# Side-chain changes in a nanobody against antibiotic biosynthesis monooxygenase

The target is antibiotic biosynthesis monooxygenase from Sphingomonadales.

Target sequence: MIIITGSASIAEESMAEALRIGCEHSARSRSEPGCISHNCYIDAEDRNVIRFYEQWQDMAAVQGHFAVPESQQFVGQINALADSPPKIELFRAEALDAPF

Starting nanobody, numbered sequentially rather than by an antibody scheme: QVQLQESGGGLVQPGSSLRLSCAASGFTFEKVFMHWVRQAPGKGPEWVSIIGGDGRTINYATSVKGRFSISRDNPSKTLYLQMNSLRPEDSAVYYCARLQKLDTDDPDSSTLELYRGQGTQVTVSS

Here is the predicted structure of the unmutated complex.
């Protein structure tokens, strides 16, 4: 399983538009092959930060996701709204049992 | 080194047409999605349009759809924006752009920069 986290700092006047396109991106991405989950959030302690949390089956699914034209468009759109280039992190992960 | 140079802006009346060009160099142009972005005075940037490397995948912002047409000529490494039925609210500096992945000090993270040229001014007024 691959986990992707994304974040961007968005000026207050642009946050409504950023959330609109972010939610559309998450909804469309959830229908892509190998998408386990994809969601858009506001940081509870910094209302100028939009965050993404994504789970993908494997790197082939992730590569397909970044190649989707609508994903390319989304990254361009969010980049135009952001105060600085968005940050992205990828992790190889597996589910663990809770320690109780 | 990536270079983008926009041209073709000007002062026009409402309802006019204008064609912007962007000369690209320093990368494999035909393999890169290209974007147009615009910025009006005192406002943040607005994404306008995207075109895929082979020229087949195209989309537009709702505000310009049906009036603007993006195209590219890969042999000459040139991106175009045909702007028809121009309105005063289309007045902005127009930039061509491409996404670049930049590494950070953290080896597990990257940033995705929308690299753009110096821009070309479009002014629509009576």
């Amino acid at each position: 399983m691959i986990i992707i986290t994304g974040s961007a700092s968005i000026a207050e006047e642009s946050m409504a538009e950023a959330l609109r396109i972010g939610c559309e991106h998450s909804a469309r991405s959830r229908s892509e092959p190998g998408c386990i989950s994809h969601n858009c959030y506001i940081d509870a302690e910094d209302r100028n930060v939009i965050r993404f949390y994504e789970q993908w089956q494997d790197m082939a699914a992730v590569q397909g996701h970044f190649a989707v034209p609508e994903s390319q468009q989304f990254v361009g759109q969010i980049n135009a709204l952001a105060d600085s280039p968005p940050k992205i992190e990828l992790f190889r992960a597996e589910a663990l049992d809770a320690p109780f | 080194q990536v270079q983008l140079q926009e041209s073709g802006g000007g002062l026009v009346q409402p309802g006019s047409s204008l064609r912007l060009s962007c000369a690209a160099s320093g990368f494999t142009f035909e393999k890169v999605f290209m974007h147009w972005v615009r910025q009006a005075p005192g406002k943040g940037p607005e994404w306008v349009s995207i075109i895929g490397g082979d020229g087949r995948t195209i989309n537009y912002a709702t505000s310009v759809k049906g009036r603007f047409s993006i195209s590219r000529d890969n042999p000459s490494k040139t991106l175009y924006l045909q702007m028809n039925s121009l309105r005063p609210e289309d007045s902005a500096v127009y930039y061509c752009a491409r996404l670049q992945k930049l590494d950070t000090d953290d080896p597990d993270s990257s940033t995705l920069e929308l690299y753009r040229g110096q821009g070309t001014q479009v002014t629509v007024s009576s």

Every structure and outcome here reflects a computer model's view of the interface, not a laboratory measurement.

## Trial 1: I50K

The starting design serves as the baseline. Its Ile50, in CDR2, rests against Gln72 and Gln73 on a target helix and is changed to lysine. The change is predicted to be very harmful, and the nanobody can no longer be placed reliably on the target. Lysine probably brings a charge into a sheltered spot better suited to a compact, nonpolar side chain. Ile50 stays.

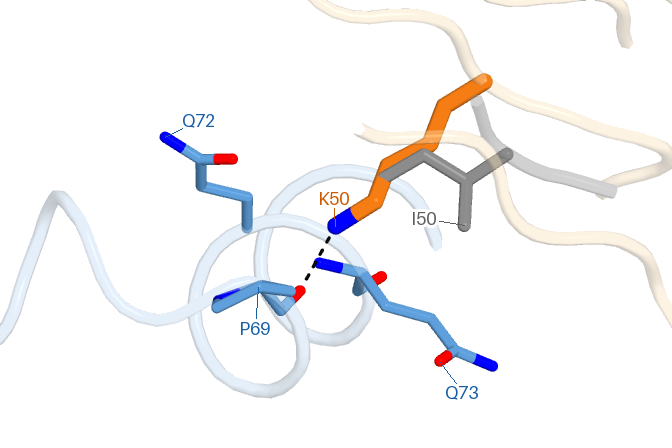
I50K, with the old side chain in gray, the new one in orange, and target Pro69, Gln72 and Gln73 in blue. These views use one predicted model apiece and draw its polar contacts as dashes; only those that persist from model to model count as bonds in the text.

## Trial 2: L114T

Binder Leu114, in CDR3, touches target Asn79 and hydrogen-bonds to it through the backbone. Threonine in its place is predicted to be strongly harmful, so leucine is kept. No dependable binding arrangement emerges. Threonine offers the same backbone atoms, which suggests that leucine's longer, nonpolar side chain helps hold this stretch against the helix.

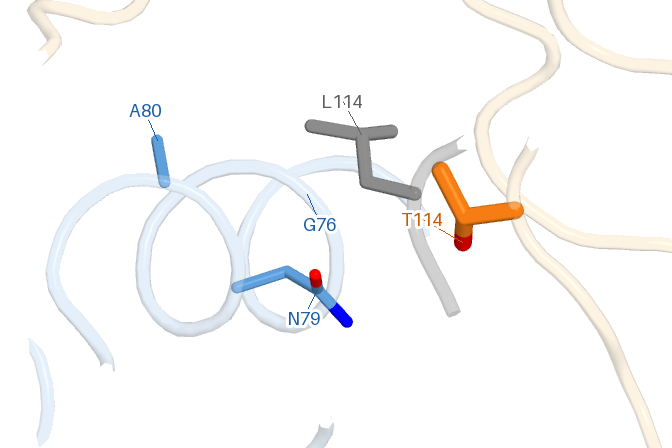
L114T, overlaid on the baseline complex, with target Gly76, Asn79 and Ala80.

## Trial 3: F33V+N59Q

Binder Phe33 in CDR1 becomes valine, and Asn59 in CDR2 becomes glutamine. In the baseline, the ring lies against target Pro69 and Gln72, while the asparagine touches and hydrogen-bonds to target Gln73. Together the changes are predicted to be very harmful, and neither is kept. The modelled complex is too uncertain to interpret. Loss of the ring, a misplaced amide or both could be responsible.

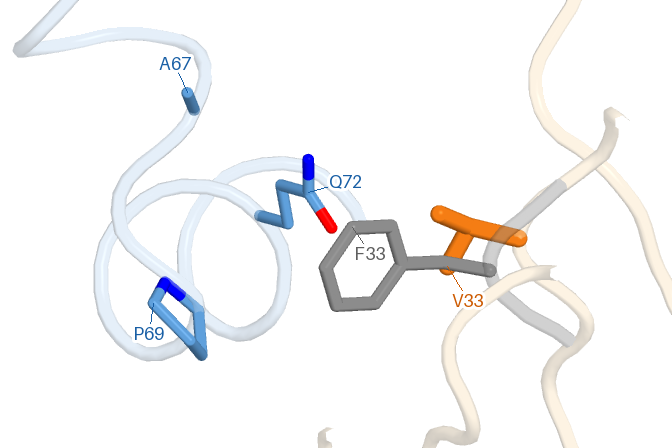
F33V beside target Ala67, Pro69 and Gln72.

## Trial 4: D108N

Binder Asp108, in CDR3, only grazes Ile88, Glu89 and Leu90 on a target strand. Changing it to asparagine is predicted to be helpful, and this variant becomes the baseline.

Asn108 settles against target Phe91, while binder Thr111 loses its close contact with target Pro85. Asparagine has nearly the shape of aspartate without the negative charge, so it probably sits more comfortably near the target's acidic Glu89 and nonpolar Phe91.

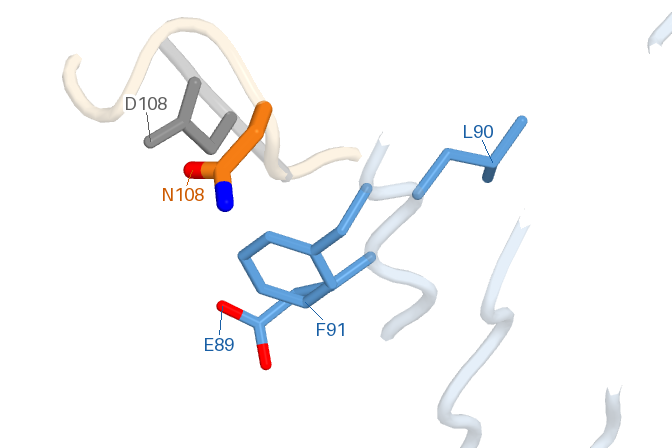
D108N beside target Glu89, Leu90 and Phe91.

## Trial 5: S110T

Binder Ser110, in CDR3, shares a backbone-to-backbone hydrogen bond with target Ile88. Threonine, which adds a methyl group, is predicted to be harmful and is set aside.

The hydrogen bond survives, but the neighbors adjust: binder Thr111 regains target Pro85, and binder Leu112 loses target Val75. Branching close to the backbone may nudge the loop enough to give up a useful nonpolar contact.

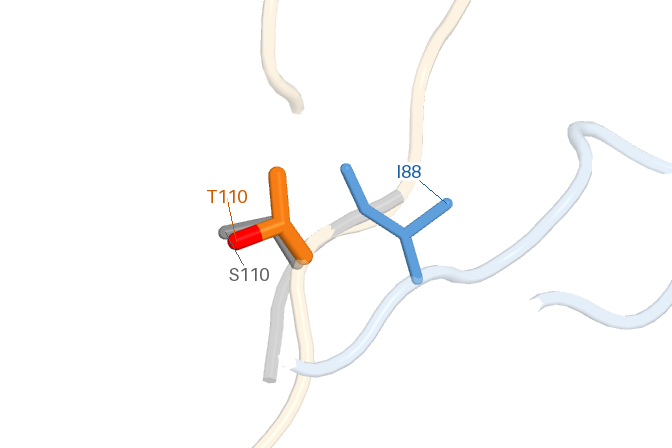
S110T beside target Ile88.

## Trial 6: I58T+S109R

Binder Ile58, a CDR2 residue with no consistent target contact, becomes threonine, and Ser109, a CDR3 residue touching target Glu89, becomes arginine. The pair is predicted to be helpful, and both changes join D108N in the baseline.

Thr58 likewise finds no lasting partner, whereas Arg109 keeps the contact with Glu89 and adds a salt bridge to it. Pairing opposite charges is a plausible source of the gain, but neither change is tested alone, so the credit cannot be assigned.

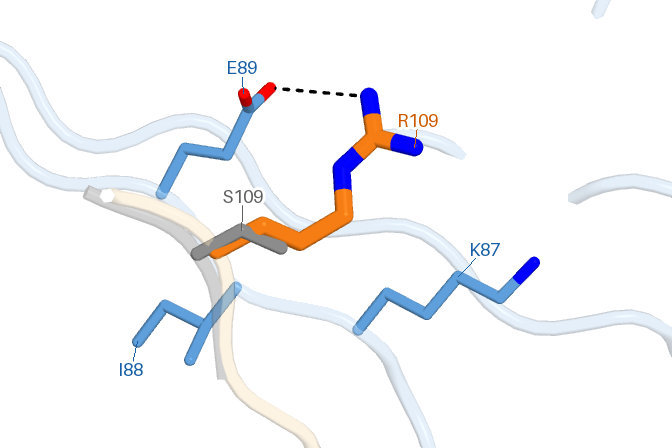
S109R beside target Lys87, Ile88 and Glu89.

## Trial 7: L112D

Binder Leu112, in CDR3, touches both Val75 on the target helix and Ile88 on the target strand. Its backbone hydrogen-bonds to target Asn79 and Pro86. Aspartate here is predicted to be severely harmful, leaving no trustworthy placement of the nanobody. A carboxylate between these nonpolar side chains would probably shed water with little in return. The baseline keeps leucine.

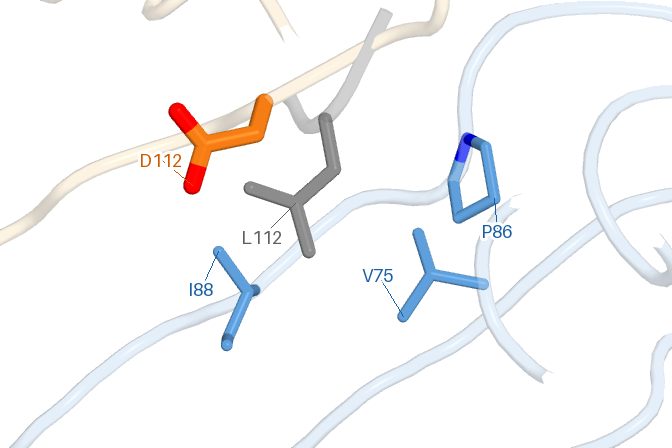
L112D, overlaid on the baseline complex, with target Val75, Pro86 and Ile88.

## Trial 8: F33A

Alanine removes the ring that binder Phe33 lays against target Pro69 and Gln72. This change is predicted to be harmful and is dropped. Ala33 only brushes Gln72, and binder Leu114 loses a contact it makes with target Gly76 in the baseline. A methyl group seems too small to cover this patch of helix.

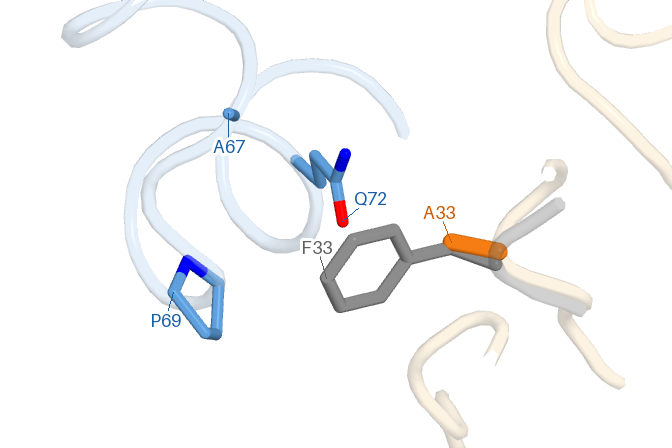
F33A beside target Ala67, Pro69 and Gln72.

## Trial 9: F33W

Tryptophan offers target Pro69 and Gln72 a larger ring system than binder Phe33 does. It is predicted to be harmful, so phenylalanine remains.

Trp33 touches the same partners, but binder Leu114 again parts from target Gly76. The local contacts do not explain the result. Since both alanine and tryptophan disturb that other contact, the size of residue 33 may influence how the whole nanobody sits.

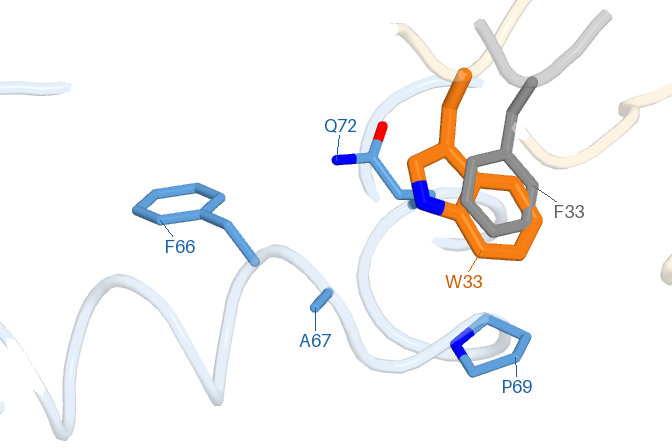
F33W beside target Phe66, Ala67, Pro69 and Gln72.

## Trial 10: S110W+L114N

Binder Ser110, whose backbone pairs with target Ile88, becomes tryptophan. Binder Leu114, which touches target Gly76 and Asn79 and hydrogen-bonds to the latter, becomes asparagine. The combination is predicted to be highly harmful and is discarded.

The nanobody's position becomes uncertain. Either change could be at fault, since a larger residue at 110 and a smaller, polar one at 114 are each unfavorable in earlier trials.

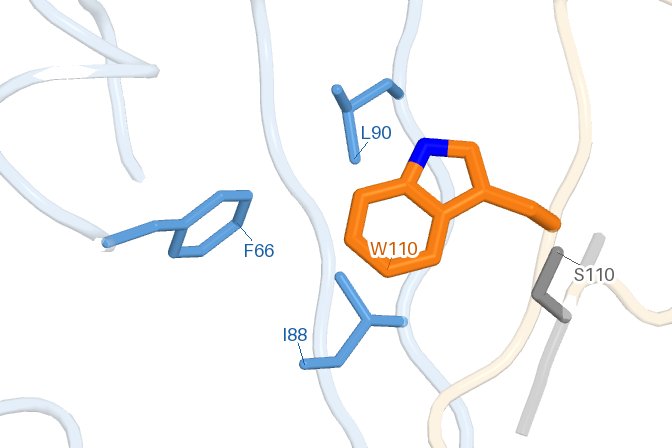
S110W beside target Phe66, Ile88 and Leu90.

## Trial 11: L99T

Near the start of CDR3, binder Leu99 lies against target Gln72 and Val75. A change to threonine is predicted to be harmful, and the baseline stands. Thr99 still meets Val75 but no longer Gln72. The shorter, more polar side chain probably fills the space along the helix less completely.

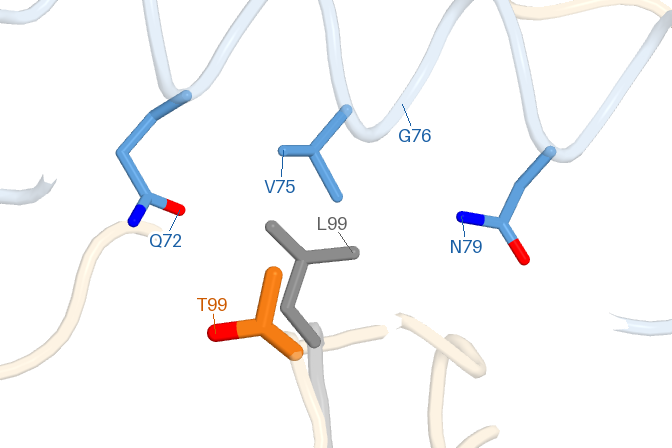
L99T beside target Gln72, Val75, Gly76 and Asn79.

## Trial 12: I50D

Aspartate puts a negative charge where binder Ile50 meets target Gln72 and Gln73. The change is predicted to be very harmful and is not carried forward.

Asp50 scarcely reaches either glutamine, and the nanobody shifts. Binder Leu99 gains target Phe66 and binder Asn108 pairs with the backbone of target Arg92, but the bond between binder Ser110 and target Ile88 is among the losses. Taken with lysine, this suggests that position 50 tolerates neither sign of charge.

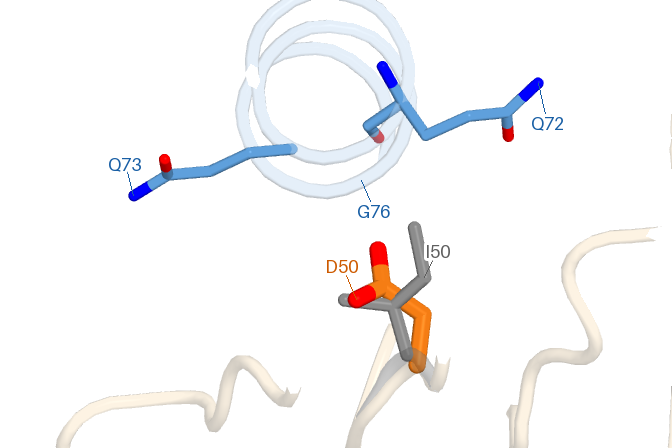
I50D, with the two binders superimposed, beside target Gln72, Gln73 and Gly76.

## Trial 13: L112W

Binder Leu112, which spans target Val75 and Ile88, becomes tryptophan. This is predicted to be harmful, and leucine is retained.

Trp112 makes a backbone hydrogen bond with Ile88 but loses leucine's nonpolar contacts and its bonds to target Asn79 and Pro86. Binder Leu114 also leaves target Gly76. The indole is probably too bulky for the space between helix and strand.

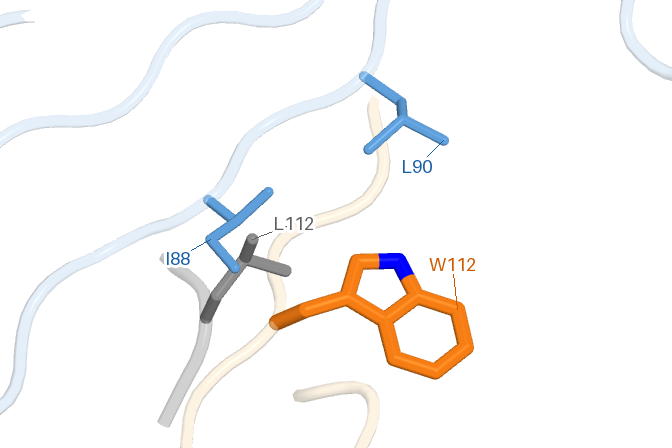
L112W, with the two binders superimposed, beside target Ile88 and Leu90.

## Trial 14: L112F

Phenylalanine brings a smaller aromatic ring to the place where binder Leu112 touches target Val75 and Ile88. It is predicted to be harmful, leaving the baseline as it is.

Phe112 lies against target Ile88 and Leu90 and pairs with the backbone of Ile88, but its links to the helix are gone. Binder Glu113 and Leu114 lose target Pro85 and Gly76, respectively. Both aromatics fare better than aspartate and worse than leucine, suggesting that shape matters as well as nonpolar character.

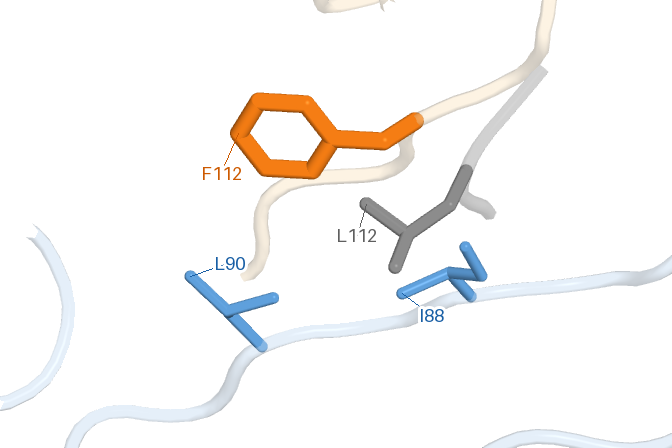
L112F, with the two binders superimposed, beside target Ile88 and Leu90.

## Trial 15: N108H

Binder Asn108 rests against target Phe91 and is changed to histidine. The change is predicted to be harmful, so asparagine stays. His108 loses Phe91 and only skims target Glu89. Avoiding aspartate's charge is apparently not enough, and the small amide may fit where a ring does not.

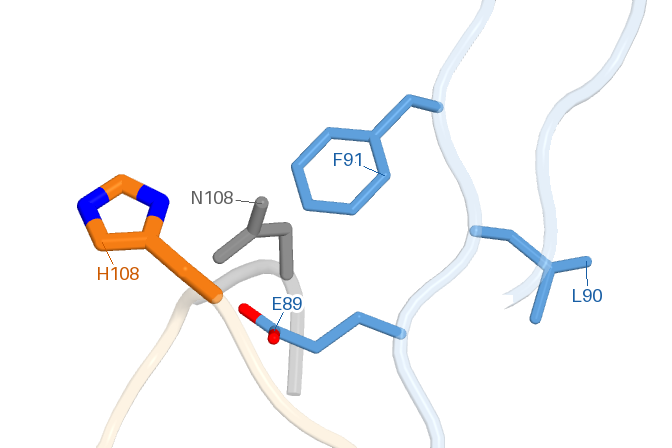
N108H beside target Glu89, Leu90 and Phe91.

## Trial 16: I50Y

Tyrosine replaces binder Ile50, presenting an uncharged ring to target Gln72 and Gln73. It is predicted to be strongly harmful and is not adopted.

Tyr50 touches both glutamines and reaches target Pro69, but the nanobody moves. Binder His35 gains a hydrogen bond to Gln72 and binder Leu99 meets target Phe66, while binder Asn59 and Arg109 no longer fit snugly against target Gln73 and Glu89, respectively. The ring may force a less favorable seating, so new contacts alone are no proof of improvement.

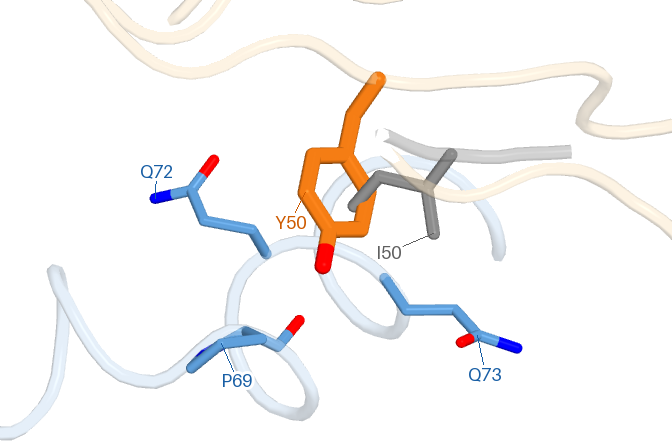
I50Y beside target Pro69, Gln72 and Gln73.

## Trial 17: T111M

Binder Thr111, in CDR3, makes only glancing contact with target Pro85, Pro86 and Lys87. Methionine here is predicted to be helpful and enters the baseline.

Met111 itself only grazes target Lys87, Ile88 and Glu89, so its own contacts do not explain the gain. Around it, the loop slides along the target strand. The backbones of binder Asn108, Ser110 and Leu112 now pair with target Arg92, Leu90 and Ile88, respectively. Binder Asp106 is no longer near the like charge of target Glu89, and binder Arg109 lies less closely against that glutamate but keeps its salt bridge. On the helical side, binder Phe33 gains target Ala67, binder His35 gains target Gln72, and binder Leu99 gains target Phe66.

Removing threonine's branch near the backbone may let the loop adopt this arrangement. Parts of it also appear in harmful variants, so the benefit probably depends on the fit as a whole.

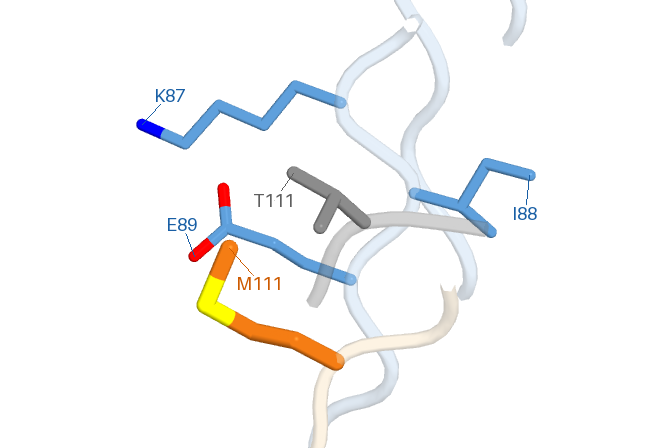
T111M, with the two binders superimposed, beside target Lys87, Ile88 and Glu89.

## The resulting design

The best design of the series carries I58T+D108N+S109R+T111M. Together these changes are predicted to be very helpful relative to the start, and the interface is modelled with confidence.

Final sequence: QVQLQESGGGLVQPGSSLRLSCAASGFTFEKVFMHWVRQAPGKGPEWVSIIGGDGRTTNYATSVKGRFSISRDNPSKTLYLQMNSLRPEDSAVYYCARLQKLDTDDPNRSMLELYRGQGTQVTVSS

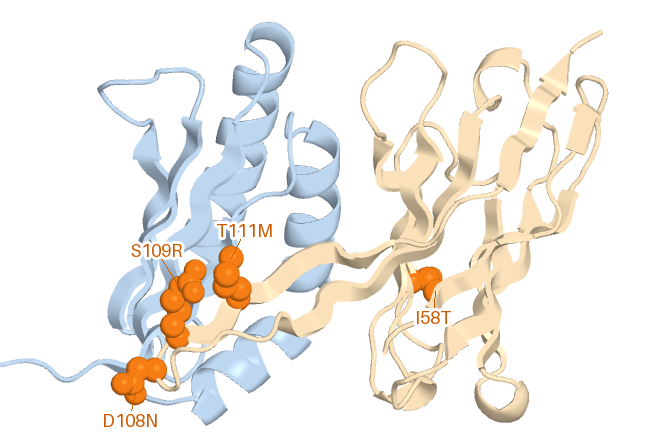
The whole final complex, with the target in pale blue, the binder in pale orange, and side chains that differ from the start as orange spheres.

## What this target wants from a binder

Against the target's helical surface, the predictions favor nonpolar binder side chains of particular sizes: phenylalanine at 33, isoleucine at 50, and leucine at 99 and 114. Binder His35 and Asn59 add hydrogen bonds to target Gln72 and Gln73, and binder Pro45, Trp47 and Thr57 extend the contact, though none of these is tested individually.

Along the target strand, the predictions favor a CDR3 that pairs backbone to backbone, with a neutral amide at 108, a small serine at 110 and leucine at 112. In the final design, that leucine nestles against target Phe66, Ile88 and Leu90. Methionine is preferred to threonine at binder position 111. Arginine at 109 complements target Glu89, although it also lies near the positive target Lys87 and is tested only alongside I58T.

The predictions weigh most heavily against a charge or a bulky ring at binder position 50, an acid at 112 and a small polar residue at 114. They also disfavor much smaller or larger residues at 33, threonine at 99 or 110, histidine at 108 and aromatic rings at 112.